# An antibody Fv against an AraC-type sugar-binding domain

The target is a bacterial AraC-type arabinose-binding/dimerisation domain-containing protein.

Target sequence: MQTASIFQNVTFQDKKPKMDLLLETNGSKEYRLAFAEGQYLKEHTTAASIIVEIVEGNIDFGVNGSKISLTKGMLVTLEPNVPHDLFAITQSIVRLSIHKKD

Starting Fv: VH: EVKLVESGGGLVQPGGSLRLSCATSGFTISSFNMAWVRQPPGKALEWLAFIHAGEYVGTTDYSASVKGRFTISRDNSQSILYLQMNTLRAEDSATYYCARLRTTDSDKDYWGQGTLVTVSA VL: QVLMTQTPLSLPVSLGDQASISCRSSQSLENYYGNYLLEWYLQKPGQSPKLLIYKMSNRESGVPDRFSGSGSGTDFTLKISRVEAEDLGVYYCFQSLHKPRTFGGGTKLEIK

The predicted pose of the binder on its target:
């Protein structure tokens, strides 16, 4: 049994959100993204299915030319290669689950 | 109804310490950015200390004038924001305000009435 | 820290006049979305500051439409189209992009 804490040892960096690997299973990698207020993760894609969870804070999530405000407890899934971006309206803690290739 | 009430001001000697309280009601204190701002008599507003929204991770920052001497904190269960002021100087004499800051376009900005701190020998 | 310079320091007006207050920042206040994180506050005598304008041009709820904010780059302006007695007091610009956040020095709007 592996465990990790999403809230312990959180650090922030100046320019980009801080990305830390918390857990890895045969099926997924589980990351924490720590956003300082006003940080922007510019538009990008991931070659795998992902789940994005707002653990704390408020993220403006951009996809398909639209923006959606996400707060604590909200989840979003994306298929591979869908462009998206994230802007931290407030200081935010985000969990990112990246599905491993079959 | 959102309400903020400062208390704990008064007369203190240079080098002394004082803790200000901001009693809040009508909202969850950890859901909003909160700040302390002061105004010396007849002078401009001065930003002092900031605590980020976040139930579990509440990062703080400070103006250079008070960094290392003042500490912002909150008690989420009692809905109180604090300012611990150490090593007080005459130039710290001011009215001190607490504020709940706008975080999204749908939020409002709320300020308390202020509490007076006088640092005098 | 970002320096916020307001002009004029005092602005005498007659009721019904148009008033214009300037604020200049030492750094750009534009965030990654292209919003300017510049606020305007009014402090009436004996009162706490009250937010009037956020993100440069958005009026806070309950603020009359005679107040408007504009600007670009590092130069910002608050305009009052027809000054009323309730508008008198000290106006502060405030930037909320850079840490620490900072106020301007204030502009006193007063009767001639």
């Amino acid at each position: 049994m592996q465990t990790a804490s999403i809230f312990q040892n959180v650090t922030f960096q100046d320019k980009k959100p801080k990305m830390d690997l918390l857990l890895e299973t045969n099926g997924s990698k589980e990351y924490r993204l720590a956003f300082a207020e006003g940080q922007y993760l510019k538009e990008h894609t991931t070659a795998a299915s992902i789940i994005v969870e707002i653990v704390e804070g408020n993220i403006d999530f951009g996809v398909n030319g639209s923006k959606i405000s996400l707060t604590k407890g909200m989840l979003v899934t994306l298929e591979p290669n869908v462009p998206h971006d994230l802007f931290a309206i407030t200081q935010s803690i985000v969990r990112l689950s990246i599905h491993k290739k079959d | 109804e959102v309400k903020l009430v400062e208390s704990g001001g008064g007369l203190v000697q240079p080098g002394g310490s004082l803790r200000l309280s901001c009693a809040t009601s009508g909202f969850t204190i950890s859901s909003f950015n909160m700040a302390w701002v002061r105004q010396p008599p007849g002078k401009a507003l001065e930003w002092l200390a900031f605590i980020h929204a976040g139930e579990y991770v509440g990062t703080t920052d400070y103006s250079a004038s008070v960094k290392g001497r003042f500490t912002i904190s909150r008690d989420n269960s009692q809905s109180i924001l604090y300012l611990q002021m150490n090593t007080l100087r005459a130039e710290d004499s001011a009215t001190y305000y607490c504020a709940r800051l706008r975080t999204t376009d749908s939020d409002k900005d709320y300020w308390g009435q202020g509490t007076l701190v006088t640092v005098s020998a | 820290q970002v320096l916020m310079t307001q002009t004029p320091l005092s602005l005498p007006v007659s009721l019904g006049d148009q008033a214009s207050i300037s604020c200049r920042s030492s750094q750009s206040l534009e965030n990654y979305y292209g919003n300017y994180l510049l606020e305007w506050y009014l402090q009436k005598p004996g009162q706490s500051p009250k937010l009037l304008i956020y993100k440069m041009s958005n009026r806070e709820s309950g603020v009359p439409d005679r107040f408007s904010g504009s600007g670009s780059g590092t130069d910002f302006t608050l305009k009052i189209s027809r000054v009323e007695a309730e508008d008198l007091g000290v106006y502060y610009c405030f930037q909320s992009l850079h840490k620490p956040r900072t106020f301007g020095g204030g502009t006193k709007l007063e009767i001639k």

The site spans strands and loops. VH meets target F7, F12, E37, E56, K72, T90 and Q91, while VL meets E37, Y40, D60, K67 and F87. Numbering is sequential along each chain. All structures and changes in binding here are predictions, not measurements.

## The VH loops and CDR-L1

What follows from Y to E at position 56 and T to W at position 59, both in VH CDR-H2?

Result: The design ranks far lower, with no reliable pose. VH Y56 packs against target F7 and E56, and VH T59 hydrogen-bonds to target Q91. Placing an acid beside an acid, or replacing a small hydroxyl with a bulky ring, could each be responsible.

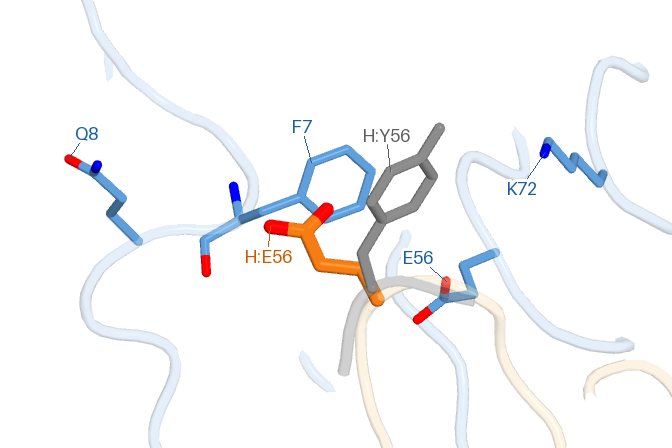
VH Y56E overlaid on the earlier pose near target F7 and E56, with the old side chain gray, the new orange and the target blue. In every panel, a dashed line is a polar contact in that particular model; the text counts only contacts that most of the models share.

What about A to L at position 53 in VH CDR-H2, with T to I at position 103 in CDR-H3?

Result: This design is predicted to bind better and becomes the parent sequence. VH A53 only grazes target Q91, whereas L53 packs on target T90, as both T103 and I103 do. Extra nonpolar contact there plausibly outweighs a lost hydrogen bond between VH H52 and target E37, though neither mutation is tested alone.

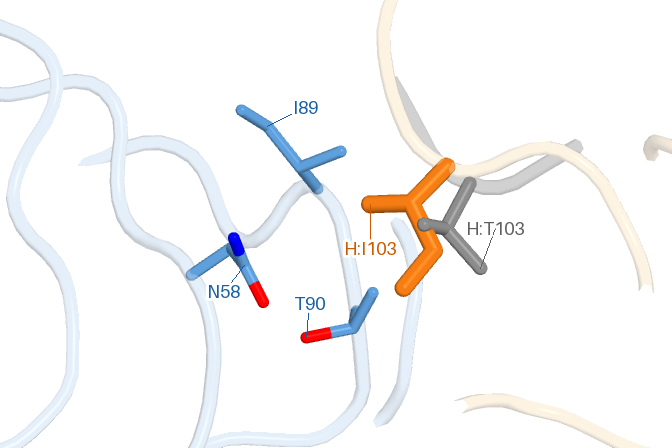
VH T103I with target N58, I89 and T90.

Does Y to N at position 36 in VL CDR-L1 matter?

Result: The design ranks about level and is not kept. Neither side chain makes lasting contact with the target.

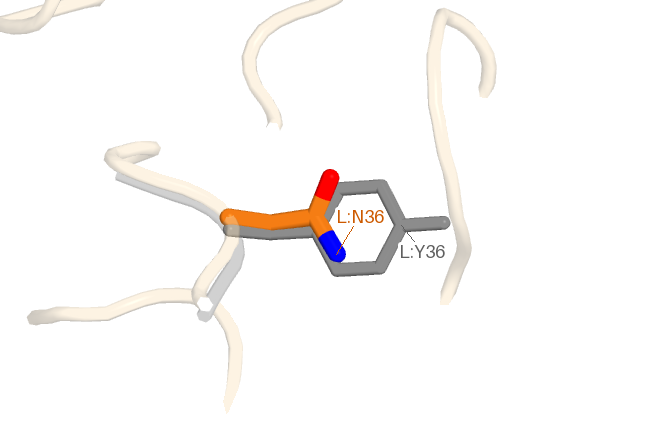
VL Y36N, with no target residue close enough to draw.

## Along CDR-H2

How does Y to P at position 56 of VH fare?

Result: It is computed to be highly unfavorable, and the pose becomes uncertain. Proline removes the ring lying against target F7 and E56 and constrains a backbone that hydrogen-bonds to the latter. Both replacements tried here lack that ring, which suggests it matters.

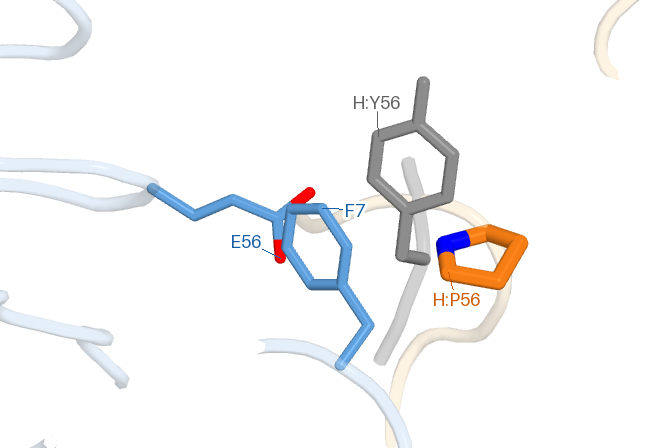
VH Y56P overlaid on the earlier pose, with target F7 and E56.

What happens with H to Y at position 52 and V to F at position 57 of VH?

Result: The rank is essentially unchanged, so the parent sequence stays. VH Y52 keeps histidine's packing on target E37 and Q91 and adds a hydrogen bond to E37. VH F57 touches target F7, V10 and I93, where valine touches V10 and F12 and bonds to Q91 through its backbone. Neighboring contacts also shift, and gains and losses apparently cancel.

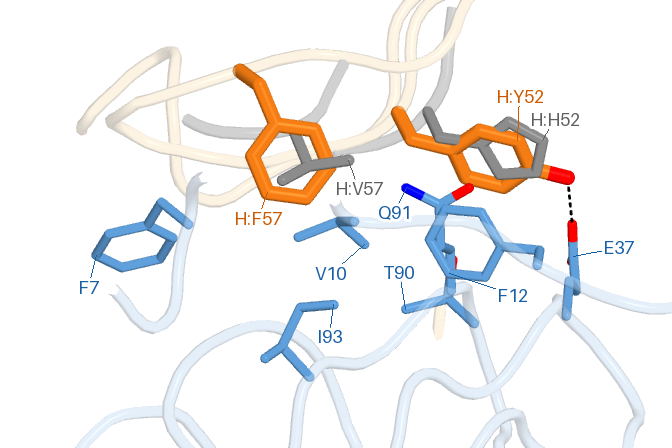
VH H52Y and V57F among target F7, V10, F12, E37, Q91 and I93.

And G to D at position 54 of VH?

Result: The design is expected to be a much weaker binder, and no dependable pose emerges. VH G54 just brushes target E56. Charge repulsion is possible, but any side chain might crowd this spot or disfavor a backbone shape that glycine allows.

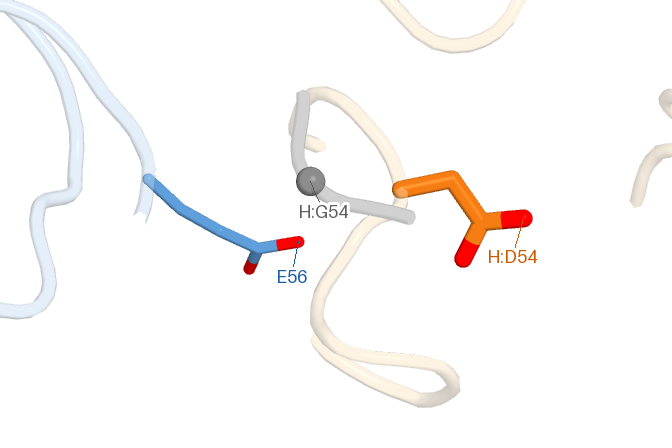
VH G54D overlaid on the earlier pose beside target E56.

What comes of G to S at position 54 of VH, with Y to L at position 33 in VL CDR-L1?

Result: The pair is far inferior by the score and cannot be placed with confidence. Serine adds a side chain near target E56. Leucine cannot make the hydrogen bond from VL Y33 to target D60, and replaces a ring that packs on D60, K67 and F87. The two effects cannot be separated.

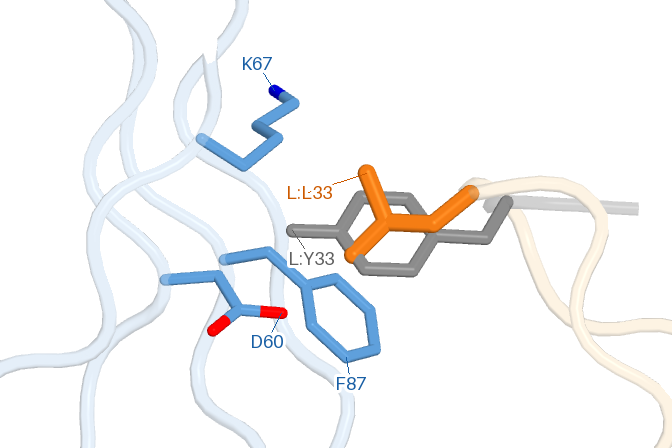
VL Y33L with target D60, K67 and F87.

How about H to Q at position 52 and G to H at position 54 of VH?

Result: Predicted binding is much worse, again without a trustworthy pose. Glutamine replaces the ring against target E37 and Q91, which may contribute. Still, acidic, small and aromatic replacements for VH G54 all accompany large drops, suggesting a need for glycine itself.

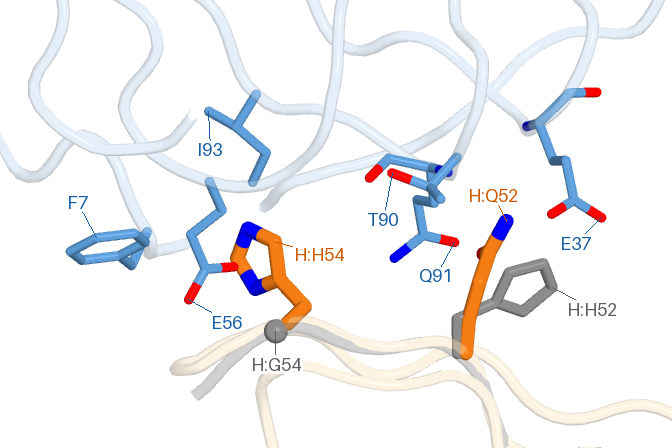
VH H52Q and G54H overlaid on the earlier pose near target E37, E56 and Q91.

## CDR-H1 and CDR-H2

What does S to D at position 31 in VH CDR-H1 do?

Result: It is computed to be favorable and joins the parent sequence. Serine has no stable partner, while aspartate forms a salt bridge with target K72. VH E55 gives up its own bridge to that lysine, so position 31 seems the better place for the pairing.

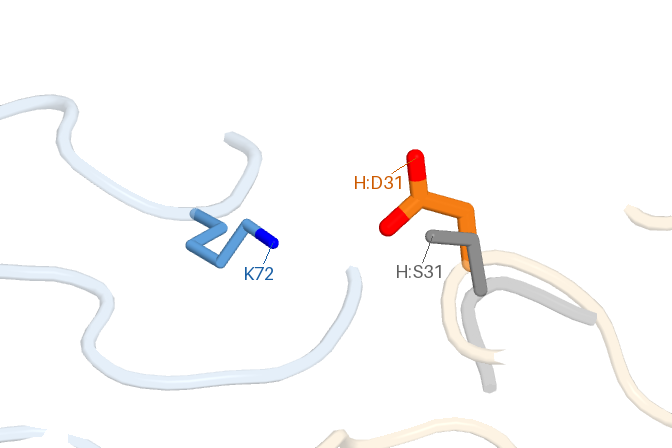
VH S31D with target K72.

What is the effect of V to S at position 57 of VH?

Result: The design ranks lower and is set aside. Serine gains hydrogen bonds to target E56 and touches I93, but loses valine's packing on V10 and F12. Since the design carrying phenylalanine holds level, this patch appears to prefer a hydrophobic side chain.

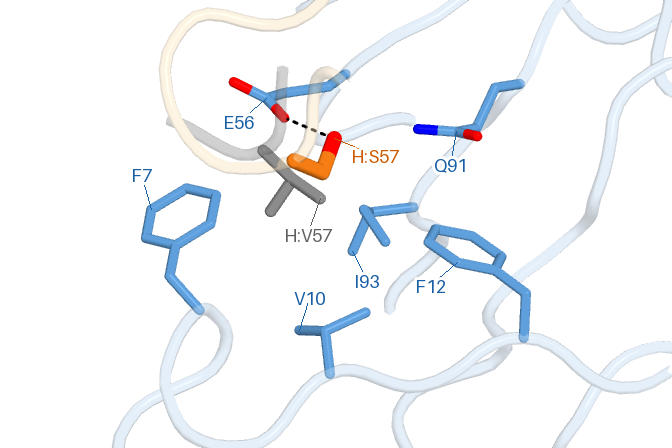
VH V57S near target V10, F12, E56, Q91 and I93.

## CDR-L1 and the VH loops

What follows from Y to R at position 33 and L to M at position 37 in VL CDR-L1?

Result: The design is expected to be a stronger binder, and both mutations are carried forward. Like tyrosine, VL R33 packs on target K67 and F87. It also forms salt bridges with D60 and D85 and hydrogen-bonds to the D60 backbone, apparently offsetting the like charge of K67. VL N31 and Y32 gain packing on target F87. VL position 37 has no persistent target contact either way, so arginine is the likelier cause, though it is not isolated.

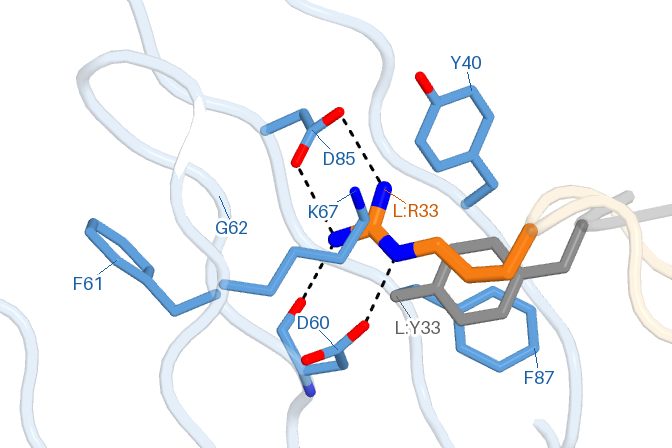
VL Y33R with target D60, K67, D85 and F87.

What about E to K at position 55 of VH, with Y to P at position 32 of VL?

Result: The design ranks about the same and is not adopted. VH position 55 bonds to target E56 through its backbone, which may explain the tolerated charge reversal. VL P32 packs on target Y40 and F87, as tyrosine does. Elsewhere, VH N33 gains a hydrogen bond to target E37, while VH Y56 loses its backbone bond to target E56.

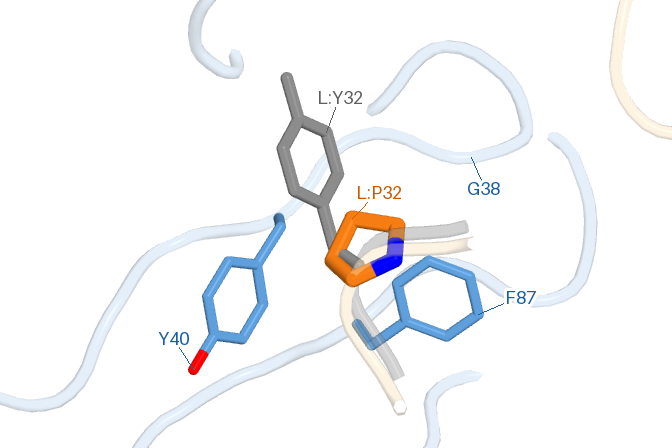
VL Y32P with target G38, Y40 and F87.

Does N to Y at position 35 in VL CDR-L1 make a difference?

Result: The mutation is computed to be roughly neutral and is dropped. Neither residue engages the target steadily, and a hydrogen bond gained between VH N33 and target E37 brings no evident benefit.

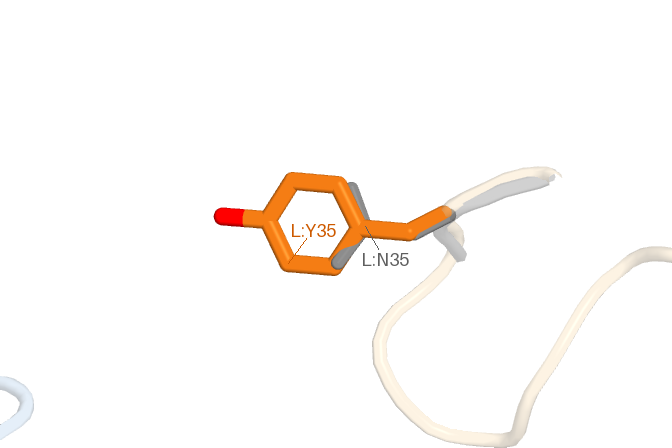
VL N35Y, with no target residue within drawing range.

What if N to Y at position 35 of VL comes with R to K at position 102 in VH CDR-H3?

Result: Predicted binding stays about level, and the parent sequence remains. Neither position holds a target contact before or after, though the bond from VH N33 to target E37 appears again.

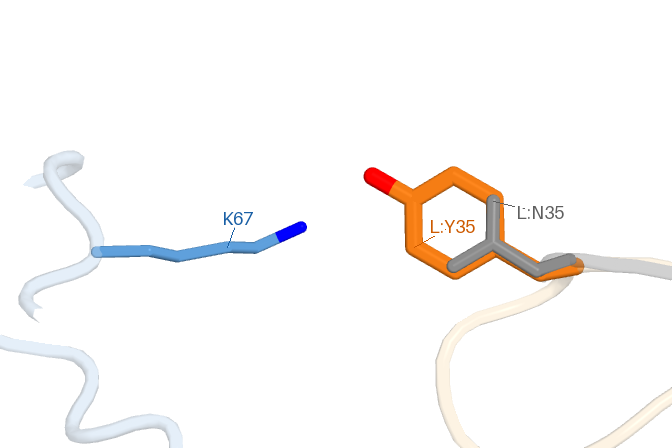
VL N35Y with target K67.

How do L to V at position 53 and I to P at position 103 of VH fare?

Result: The design is predicted to bind worse and is not kept. VH V53 still packs on target T90, but P103 only skims N58, I89 and T90, where isoleucine packs on N58 and T90. Looser packing is a plausible cause, though either mutation may contribute.

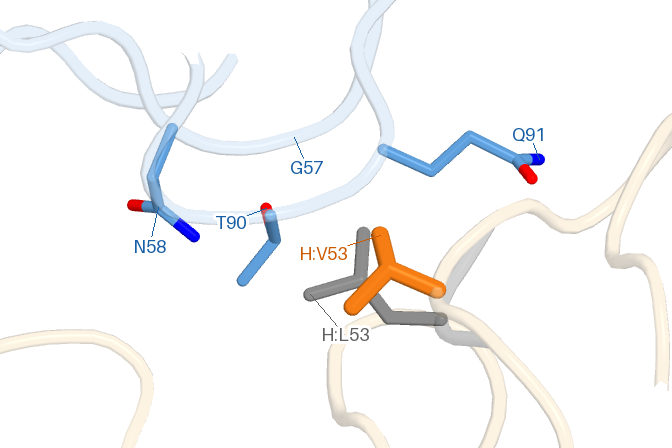
VH L53V with target G57, N58, T90 and Q91.

## What the target wants

The best design carries VH S31D, A53L and T103I with VL Y33R and L37M. It ranks far higher than the start, and its interface is confidently predicted.

Final Fv: VH: EVKLVESGGGLVQPGGSLRLSCATSGFTISDFNMAWVRQPPGKALEWLAFIHLGEYVGTTDYSASVKGRFTISRDNSQSILYLQMNTLRAEDSATYYCARLRITDSDKDYWGQGTLVTVSA VL: QVLMTQTPLSLPVSLGDQASISCRSSQSLENYRGNYMLEWYLQKPGQSPKLLIYKMSNRESGVPDRFSGSGSGTDFTLKISRVEAEDLGVYYCFQSLHKPRTFGGGTKLEIK

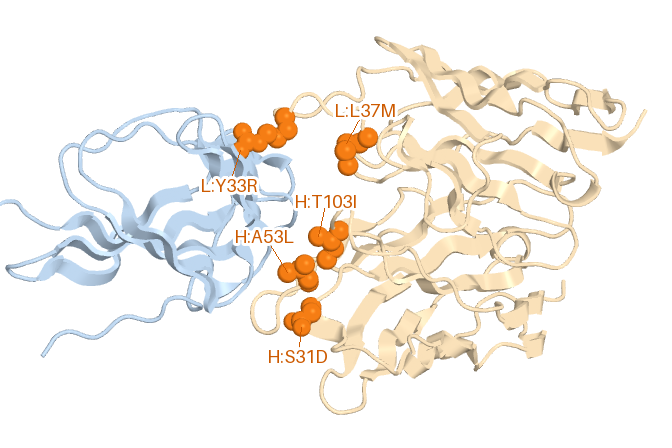
The final complex, with the target pale blue, the binder pale orange and side chains that differ from the start as orange spheres.

The predictions favor sizeable aliphatic side chains at VH 53 and 103 around target T90, tyrosine at VH 56 against target F7, and a hydrophobic residue at VH 57 by target V10 and F12. They also favor complementary charges: aspartate at VH 31 for target K72, and probably arginine at VL 33 for target D60 and D85. VH H52, VH T59 and VL R101 hold target E37 and Q91, and VL 32 covers target Y40 and F87, though their individual worth is untested.

The predictions argue against replacing VH G54, removing the ring at VH 56, or trading nonpolar packing for hydrogen bonds at VH 57. The mutations tried at VL 35, VL 36 and VH 102, which lack steady contacts, offer no computed gain.